Designing a nanobody against a Bradyrhizobium DUF1476 domain-containing protein

The target sequence: MTTFDKREEAFEKKFALEADLKFKAEARGNRLFALWAAEQLGLTGDAAVAYAKEQLAAVFAEGGETAVIRKITGDFAAKGLNFTPDNIRIRWREFFAEALAQLKTGG

The starting nanobody, numbered sequentially rather than by an antibody scheme: QVQLQESGGGLVQAGESLRLSCAASGGTFILYTMGWFRQAPGKEREFVASINPRGNVTYAMDFVKGRFTISRDNSKNTLYLQMNSLKPEDTAVYYCAARDPFIDGNREEDYEYWGQGTQVTVSS

Structure prediction before any mutation:
Amino acid sequence: MTTFDKREEAFEKKFALEADLKFKAEARGNRLFALWAAEQLGLTGDAAVAYAKEQLAAVFAEGGETAVIRKITGDFAAKGLNFTPDNIRIRWREFFAEALAQLKTGG
Amino acid sequence: QVQLQESGGGLVQAGESLRLSCAASGGTFILYTMGWFRQAPGKEREFVASINPRGNVTYAMDFVKGRFTISRDNSKNTLYLQMNSLKPEDTAVYYCAARDPFIDGNREEDYEYWGQGTQVTVSS
Repeated sequence: MTTFDKREEAFEKKFALEADLKFKAEARGNRLFALWAAEQLGLTGDAAVAYAKEQLAAVFAEGGETAVIRKITGDFAAKGLNFTPDNIRIRWREFFAEALAQLKTGG
Repeated sequence: QVQLQESGGGLVQAGESLRLSCAASGGTFILYTMGWFRQAPGKEREFVASINPRGNVTYAMDFVKGRFTISRDNSKNTLYLQMNSLKPEDTAVYYCAARDPFIDGNREEDYEYWGQGTQVTVSS
């Protein structure tokens, strides 16, 4: 294995670790966000967990921040909750930042 | 509960290729990081590869050289392992496994759901 091969291998490992951290932060952040949203909808226990899993599946099914926010906005409106899409987006981003902080300190 | 069933194992000659499949049911497949493990006779089960819900892959160090490729089809709830240039030392029972994507690691104990395994035998 040449010195060049060792450098490329190290770069690939660093890039893969950074992508893994980003994925875990995204996944954890969306879970925290979905549980928060479930609480706003009055869901508890297994119902809140089921709701959160549904939102996570939507994110992973080629959805993203926009798709999740659109869905939560609709769910809140159907319940008569007075949240704007921008308020919901700010909450989503706060949960992403919190998740990233948790992963850096806990894992 | 997620249920996993492997298929595609068999007897092949060294140098040949084989594709394993793992059908998932009973849960929401897209929520899981999926993995392949293998266990040769008299050895511990060892990690081969994993793929998270976003399609990011991790290979065991020995497989970084490109003989094996993990993939998933979320629309069919199916995990795959393409094995090329097979060698007699690849002979093992191959297991499909699933873990919570929030779990950090690819050790056997990090995976919650397991298939029954499919035998791959590579003759020289």

The site is largely helical. The target's Phe23, Ala27, Leu56, Ala57 and Phe60 form a nonpolar surface, accompanied by charged Asp20, Lys24, Glu26, Arg28 and Arg31. The nanobody meets it with all three CDR loops. Every structure and outcome here is a computed prediction, untested by experiment. Substitutions are always in the binder, and each variant is compared with the baseline, the best design so far.

1. Arg54→Ser and Phe102→Glu come together. In CDR2, Arg54 lies against target Phe23 and forms a salt bridge with Glu26; in CDR3, Phe102 covers target Ala27, Arg28, Arg31 and Leu56. The pair is expected to reduce affinity greatly. No reliable binding arrangement emerges, plausibly because both a charge pair and a hydrophobic anchor disappear.

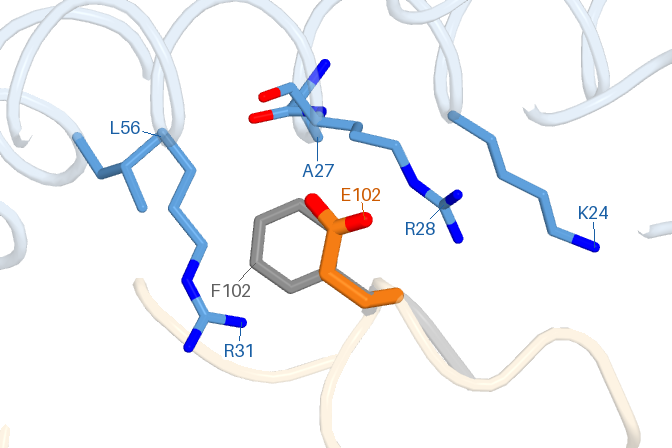
Phe102→Glu overlaid on the baseline pose, with the old side chain gray, the new one orange, and target residues including Ala27, Arg28, Arg31 and Leu56 blue. The close-ups each come from a single predicted structure, whose polar contacts are dashed; the text goes by what most predictions agree on, which may be fewer bonds.

2. Leu31→Glu changes a CDR1 contact with target Leu56, Ala57 and Phe60, while Asp104→Tyr replaces CDR3's salt bridge partner for target Lys24. This variant is expected to be a much weaker binder. Its placement is uncertain; burying a carboxylate among nonpolar residues could be costly, though tyrosine may contribute.

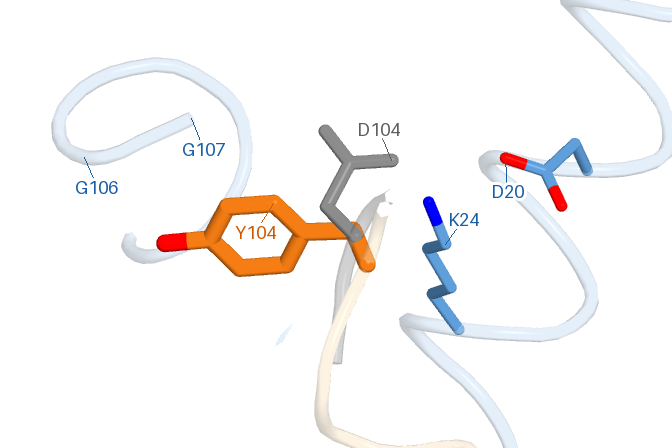
Asp104→Tyr overlaid on the baseline pose, near target Asp20 and Lys24.

3. Asp104→Asn alone neutralizes a residue that pairs with target Lys24 but also sits near the like-charged Asp20. Affinity is expected to stay about the same, and the baseline stands. Asparagine hydrogen-bonds to Lys24, so relief from repulsion may offset the lost salt bridge.

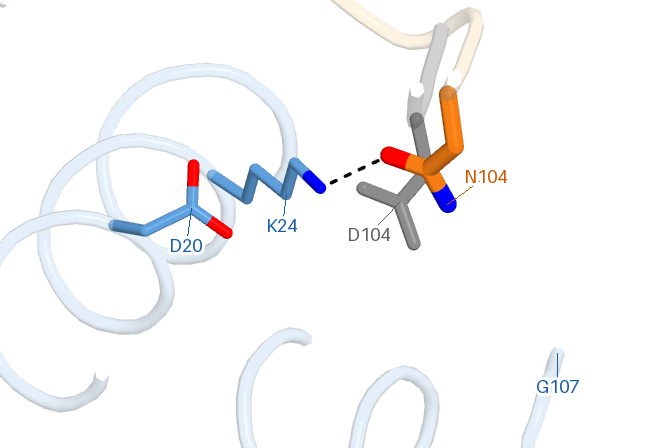
Asp104→Asn beside target Asp20 and Lys24.

4. Ile30→Val shortens a CDR1 residue resting on target Ala57, Phe60 and Ala61, and Ile103→Thr alters a CDR3 residue that grazes target Lys24. Together they are expected to reduce affinity. The new contacts are uncertain, but both substitutions remove nonpolar surface, which may loosen the fit.

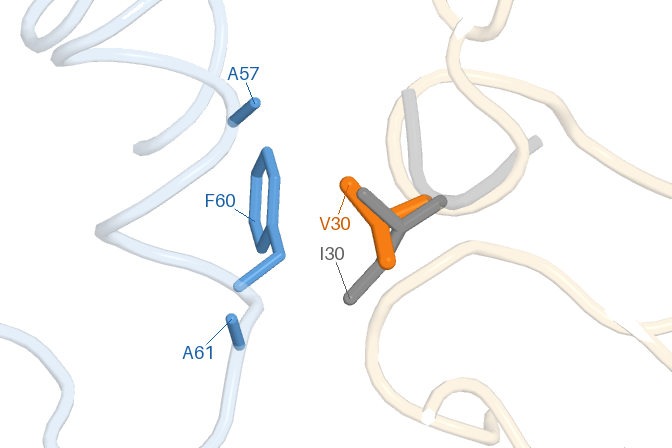
Ile30→Val near target Ala57, Phe60 and Ala61.

5. Leu31→Phe accompanies Pro53→Leu. Leu31 contacts target Leu56, Ala57 and Phe60, and Pro53, in CDR2, nestles against target Phe23 and Phe60. A much weaker binder is expected. The complex is poorly defined; larger side chains may crowd Phe60, and losing proline may relax the loop.

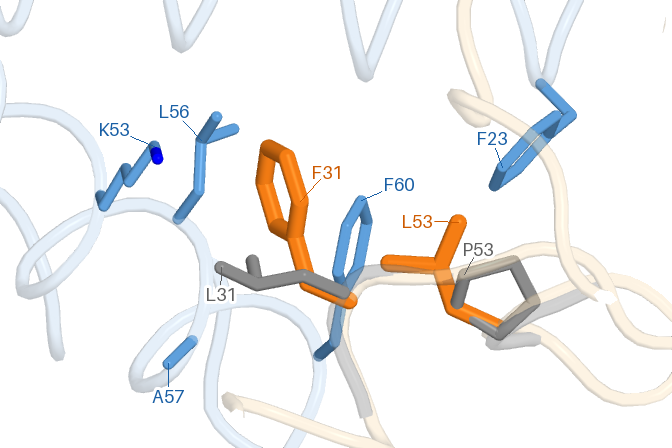
Leu31→Phe and Pro53→Leu overlaid on the baseline pose, around target Phe23, Leu56 and Phe60.

6. Ile30→Leu and Leu31→Glu alter neighbors that together cover target Leu56, Ala57, Phe60 and Ala61. The combination is expected to reduce affinity. No dependable pose results. As in variant 2, charge on this nonpolar patch is a suspect, though it is not isolated.

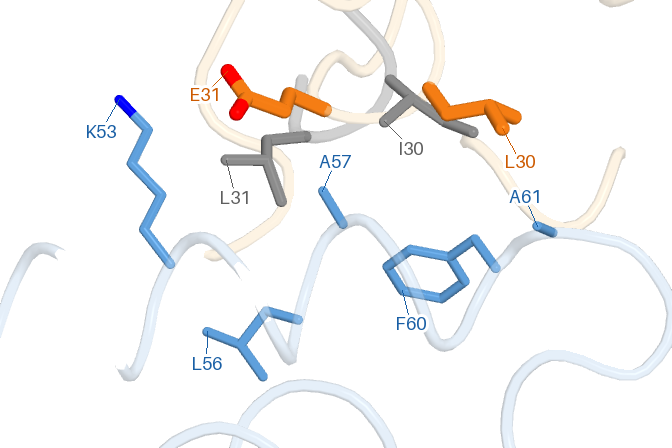
Ile30→Leu and Leu31→Glu facing target Leu56, Ala57, Phe60 and Ala61.

7. Phe102→Gly removes the ring lying across target Ala27, Arg28, Arg31 and Leu56. This is expected to give a weaker binder. Its position on the target is unresolved. The single substitution suggests that 102 needs a side chain, to fill space or restrain the loop.

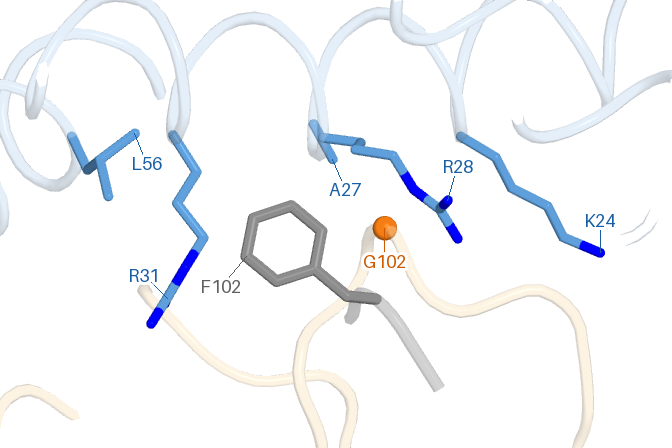
Phe102→Gly near target Ala27, Arg28, Arg31 and Leu56.

8. Pro53→Arg replaces the contact with target Phe23 and Phe60, and Ile103→Met changes a residue only brushing target Lys24. Affinity is expected to fall sharply. The model cannot place this variant reliably; a long, charged side chain probably fits poorly against the two rings.

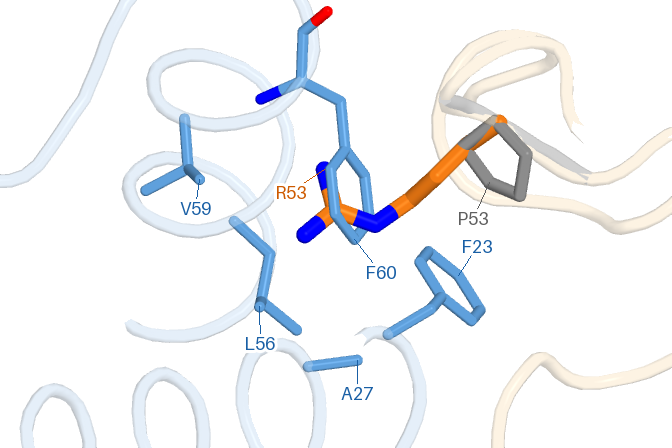
Pro53→Arg overlaid on the baseline pose, near target Phe23 and Phe60.

9. Arg54→Lys and Asp104→Trp change the residues forming salt bridges with target Glu26 and Lys24, respectively. The result is expected to be a far weaker binder. Contacts cannot be assigned. Lysine keeps the charge but lacks arginine's flat guanidinium group, and tryptophan adds considerable bulk; either could be responsible.

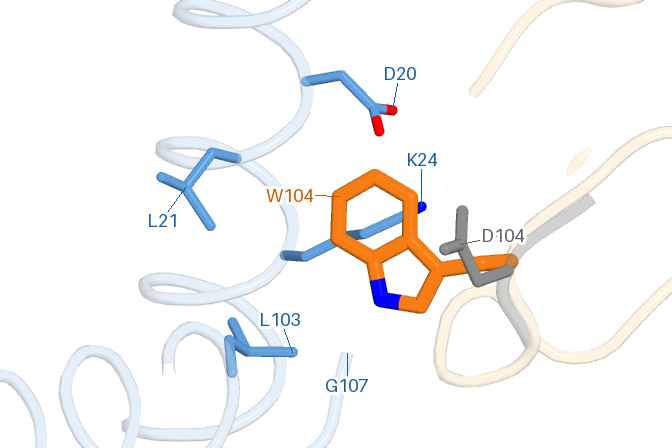
Asp104→Trp overlaid on the baseline pose, near target Asp20, Leu21 and Lys24.

10. Asn52→Arg and Arg54→Val replace CDR2 residues that touch target Phe23, with Arg54 also reaching Glu26. They are expected to reduce affinity substantially. No convincing pose is found. Valine cannot form the salt bridge, and arginine at 52 may be too large or misplaced to compensate.

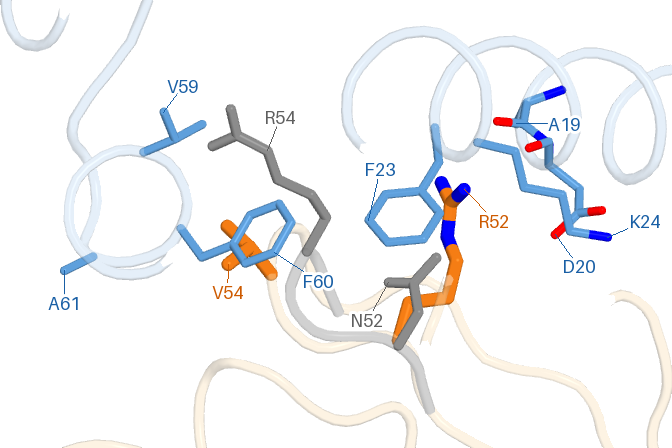
Asn52→Arg and Arg54→Val overlaid on the baseline pose, around target Phe23 and Phe60.

11. Thr28→Met lengthens a CDR1 residue just reaching target Ala57, while Phe102→Leu replaces the ring against target Ala27, Arg28, Arg31 and Leu56. The pair is expected to enhance affinity and becomes the baseline. Met28 contacts target Lys53 and Ala57; Leu102 keeps Ala27, Arg28 and Arg31, trading Leu56 for Lys24. The binder's Asp100 gains a salt bridge with target Arg31, while Ile30 loses target Ala61. The added packing and charge pair may both help, but neither substitution can be credited alone.

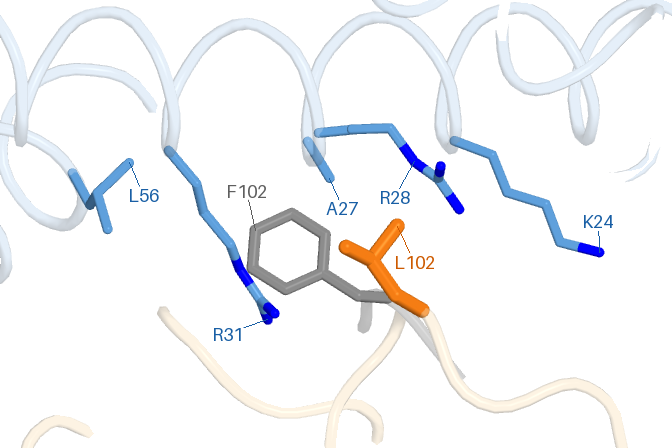
Phe102→Leu among target Lys24, Ala27, Arg28, Arg31 and Leu56.

12. Thr33→Ile changes a CDR1 residue with no consistent target contact, and Asn56→Gln extends a CDR2 residue skimming target Ala19 and Phe23. A stronger binder is expected, and both are carried forward. Ile33 now meets Phe23 and Gln56 rests against Ala19, although Leu102 loses target Lys24. Fuller coverage of this nonpolar face probably explains the joint gain.

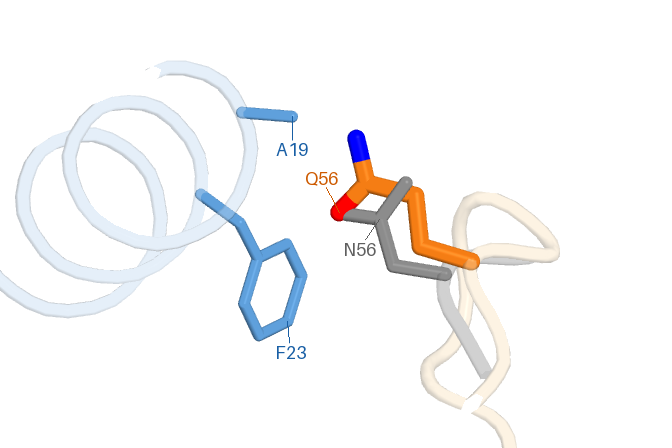
Asn56→Gln beside target Ala19 and Phe23.

13. Leu31→Phe is paired with Pro53→Tyr. Leu31 now touches target Lys53, Leu56 and Ala57, while Pro53 still meets target Phe23 and Phe60. The pair is expected to reduce affinity severely. The docking becomes unreliable, as in variant 5, again suggesting too little room at one or both positions.

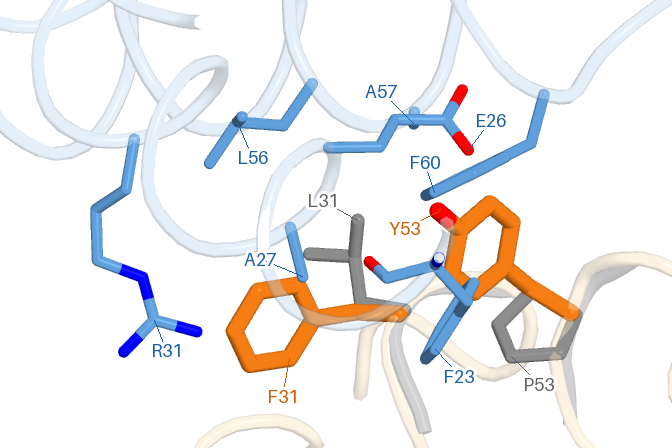
Leu31→Phe and Pro53→Tyr overlaid on the baseline pose, around target Phe23, Leu56 and Phe60.

14. Pro101→Val changes a CDR3 residue in contact with target Phe23. It is expected to enhance affinity and joins the baseline. Val101 reaches target Phe23, Ala27 and Phe60, and Arg54 gains a hydrogen bond to the backbone of target Val59. A compact, branched side chain seems to fit well enough to outweigh losing Met28's contact with target Lys53 and Asp100's salt bridge.

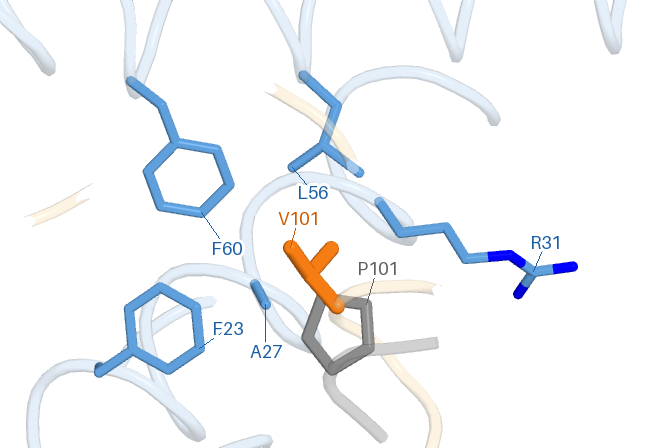
Pro101→Val among target Phe23, Ala27 and Phe60.

15. Val101→Leu and Leu102→Phe enlarge residues contacting target Phe23, Ala27 and Phe60, and target Ala27 and Arg31, respectively. Little change in affinity is expected, so neither is kept. Phe102 adds target Arg28 and Leu56, but Leu101 only grazes Ala27 and Phe60; gain and loss may cancel.

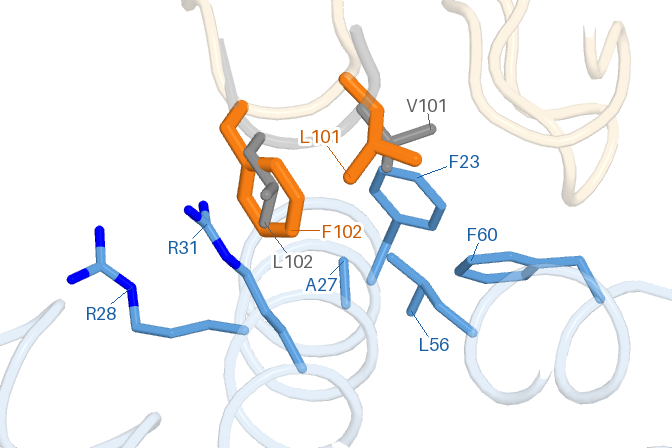
Val101→Leu and Leu102→Phe near target Ala27, Arg28, Arg31, Leu56 and Phe60.

16. Ile30→Met and Gln56→Lys replace residues lying against target Ala57, Phe60 and Ala61, and target Ala19, respectively. This is expected to be a comparable binder, leaving the baseline unchanged. Met30 retains Ala57 and Phe60, while Lys56 has little contact with Ala19. The Ala61 and Ala19 contacts therefore seem dispensable here.

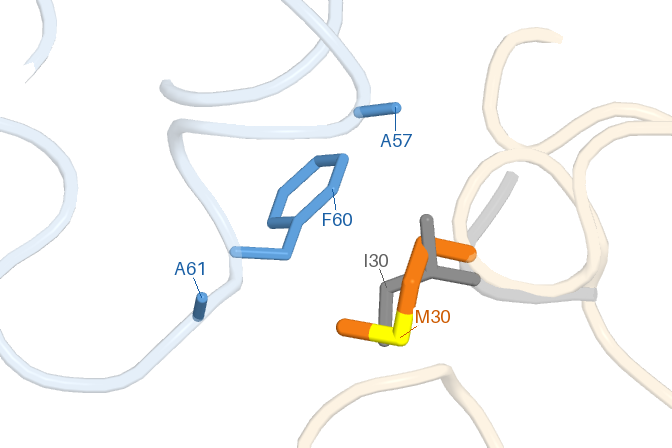
Ile30→Met near target Ala57, Phe60 and Ala61.

17. Leu31→Met alters the contact with target Lys53, Leu56 and Ala57, and Leu102→Phe the contact with target Ala27 and Arg31. Affinity is expected to drop. Met31 loses Lys53, and although Phe102 adds target Arg28 and Leu56, Ile33 leaves target Phe23 and Val101 leaves Ala27 and Phe60. A local gain apparently comes at the expense of central packing.

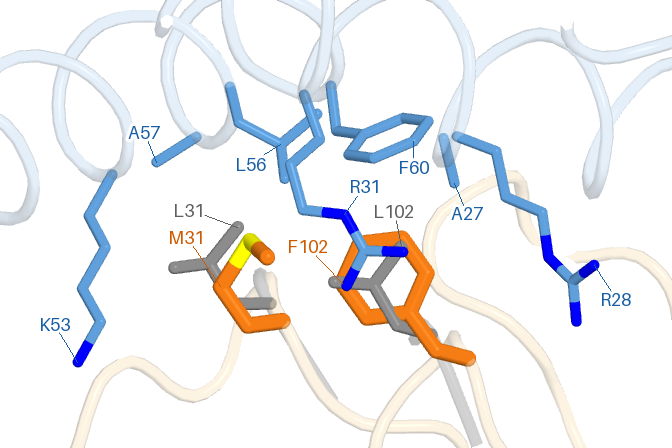
Leu31→Met and Leu102→Phe around target Ala27, Arg31, Leu56 and Ala57.

18. Val101→Trp changes the residue seated among target Phe23, Ala27 and Phe60. This single substitution is expected to make a much weaker binder. No stable placement is predicted, most likely because the indole ring exceeds the available space.

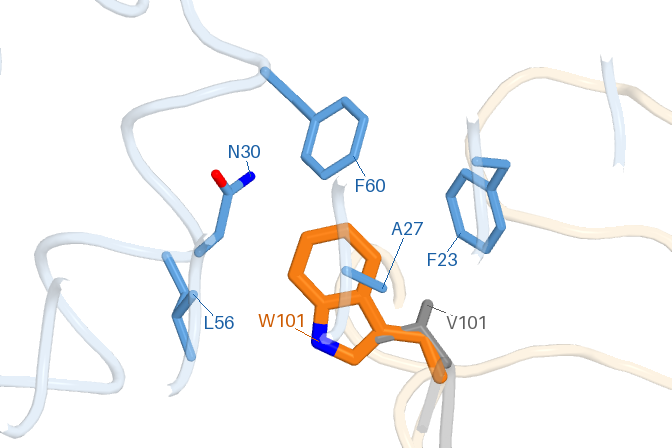
Val101→Trp among target Phe23, Ala27 and Phe60.

19. Pro53→Arg and Asp104→Tyr replace the contact with target Phe23 and Phe60 and the salt bridge with target Lys24. They are expected to reduce affinity markedly. The pose is again uncertain. Both substitutions appeared in earlier unfavorable pairs, and excess bulk at either could matter.

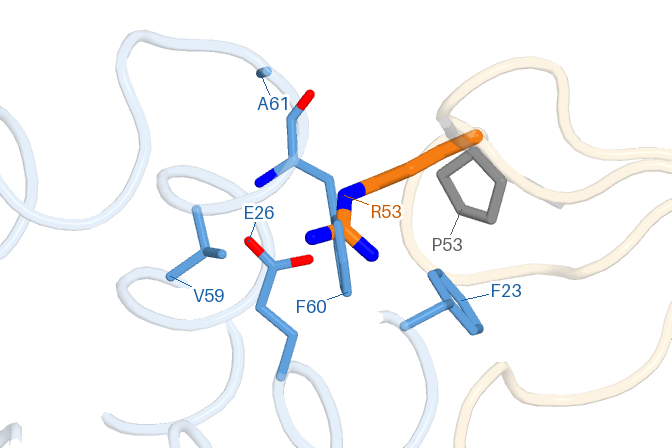
Pro53→Arg overlaid on the baseline pose, near target Phe23, Glu26 and Phe60.

The best design overall is variant 14, carrying Thr28→Met, Thr33→Ile, Asn56→Gln, Pro101→Val and Phe102→Leu. It is expected to be a much stronger binder than the start, with moderate confidence in its interface.

Its sequence: QVQLQESGGGLVQAGESLRLSCAASGGMFILYIMGWFRQAPGKEREFVASINPRGQVTYAMDFVKGRFTISRDNSKNTLYLQMNSLKPEDTAVYYCAARDVLIDGNREEDYEYWGQGTQVTVSS

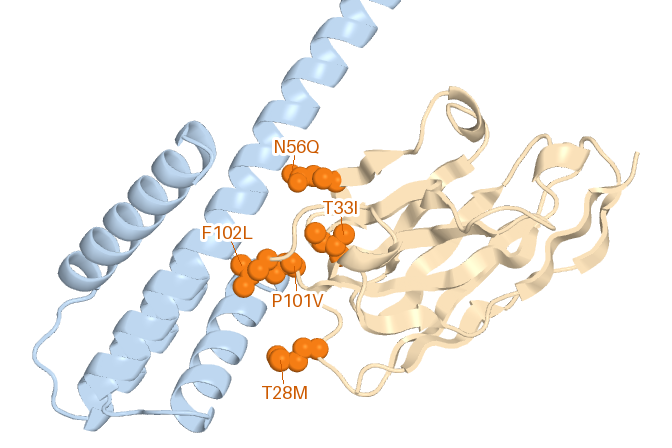
The final complex, with the target pale blue, the binder pale orange and the substituted side chains as orange spheres.

The predictions favor close nonpolar packing around the target's Phe23, Ala27, Leu56, Ala57 and Phe60. On the binder, this means aliphatic residues at 30, 31 and 33, proline at 53, compact valine at 101, and a substantial hydrophobic residue such as leucine at 102. Asn52 also borders target Phe23.

Polar contacts complete the modelled interface. Binder Arg54 pairs with target Glu26 and hydrogen-bonds to the Val59 backbone, and framework Lys65 pairs with target Glu9. Binder position 104 suits a small polar partner for target Lys24, either aspartate or asparagine.

The predictions argue most directly against tryptophan at binder position 101 and glycine at 102. From paired substitutions, and so less certainly, they also disfavor glutamate at 31 or 102, aromatic rings at 31 or 104, larger residues at 53, and replacing Arg54.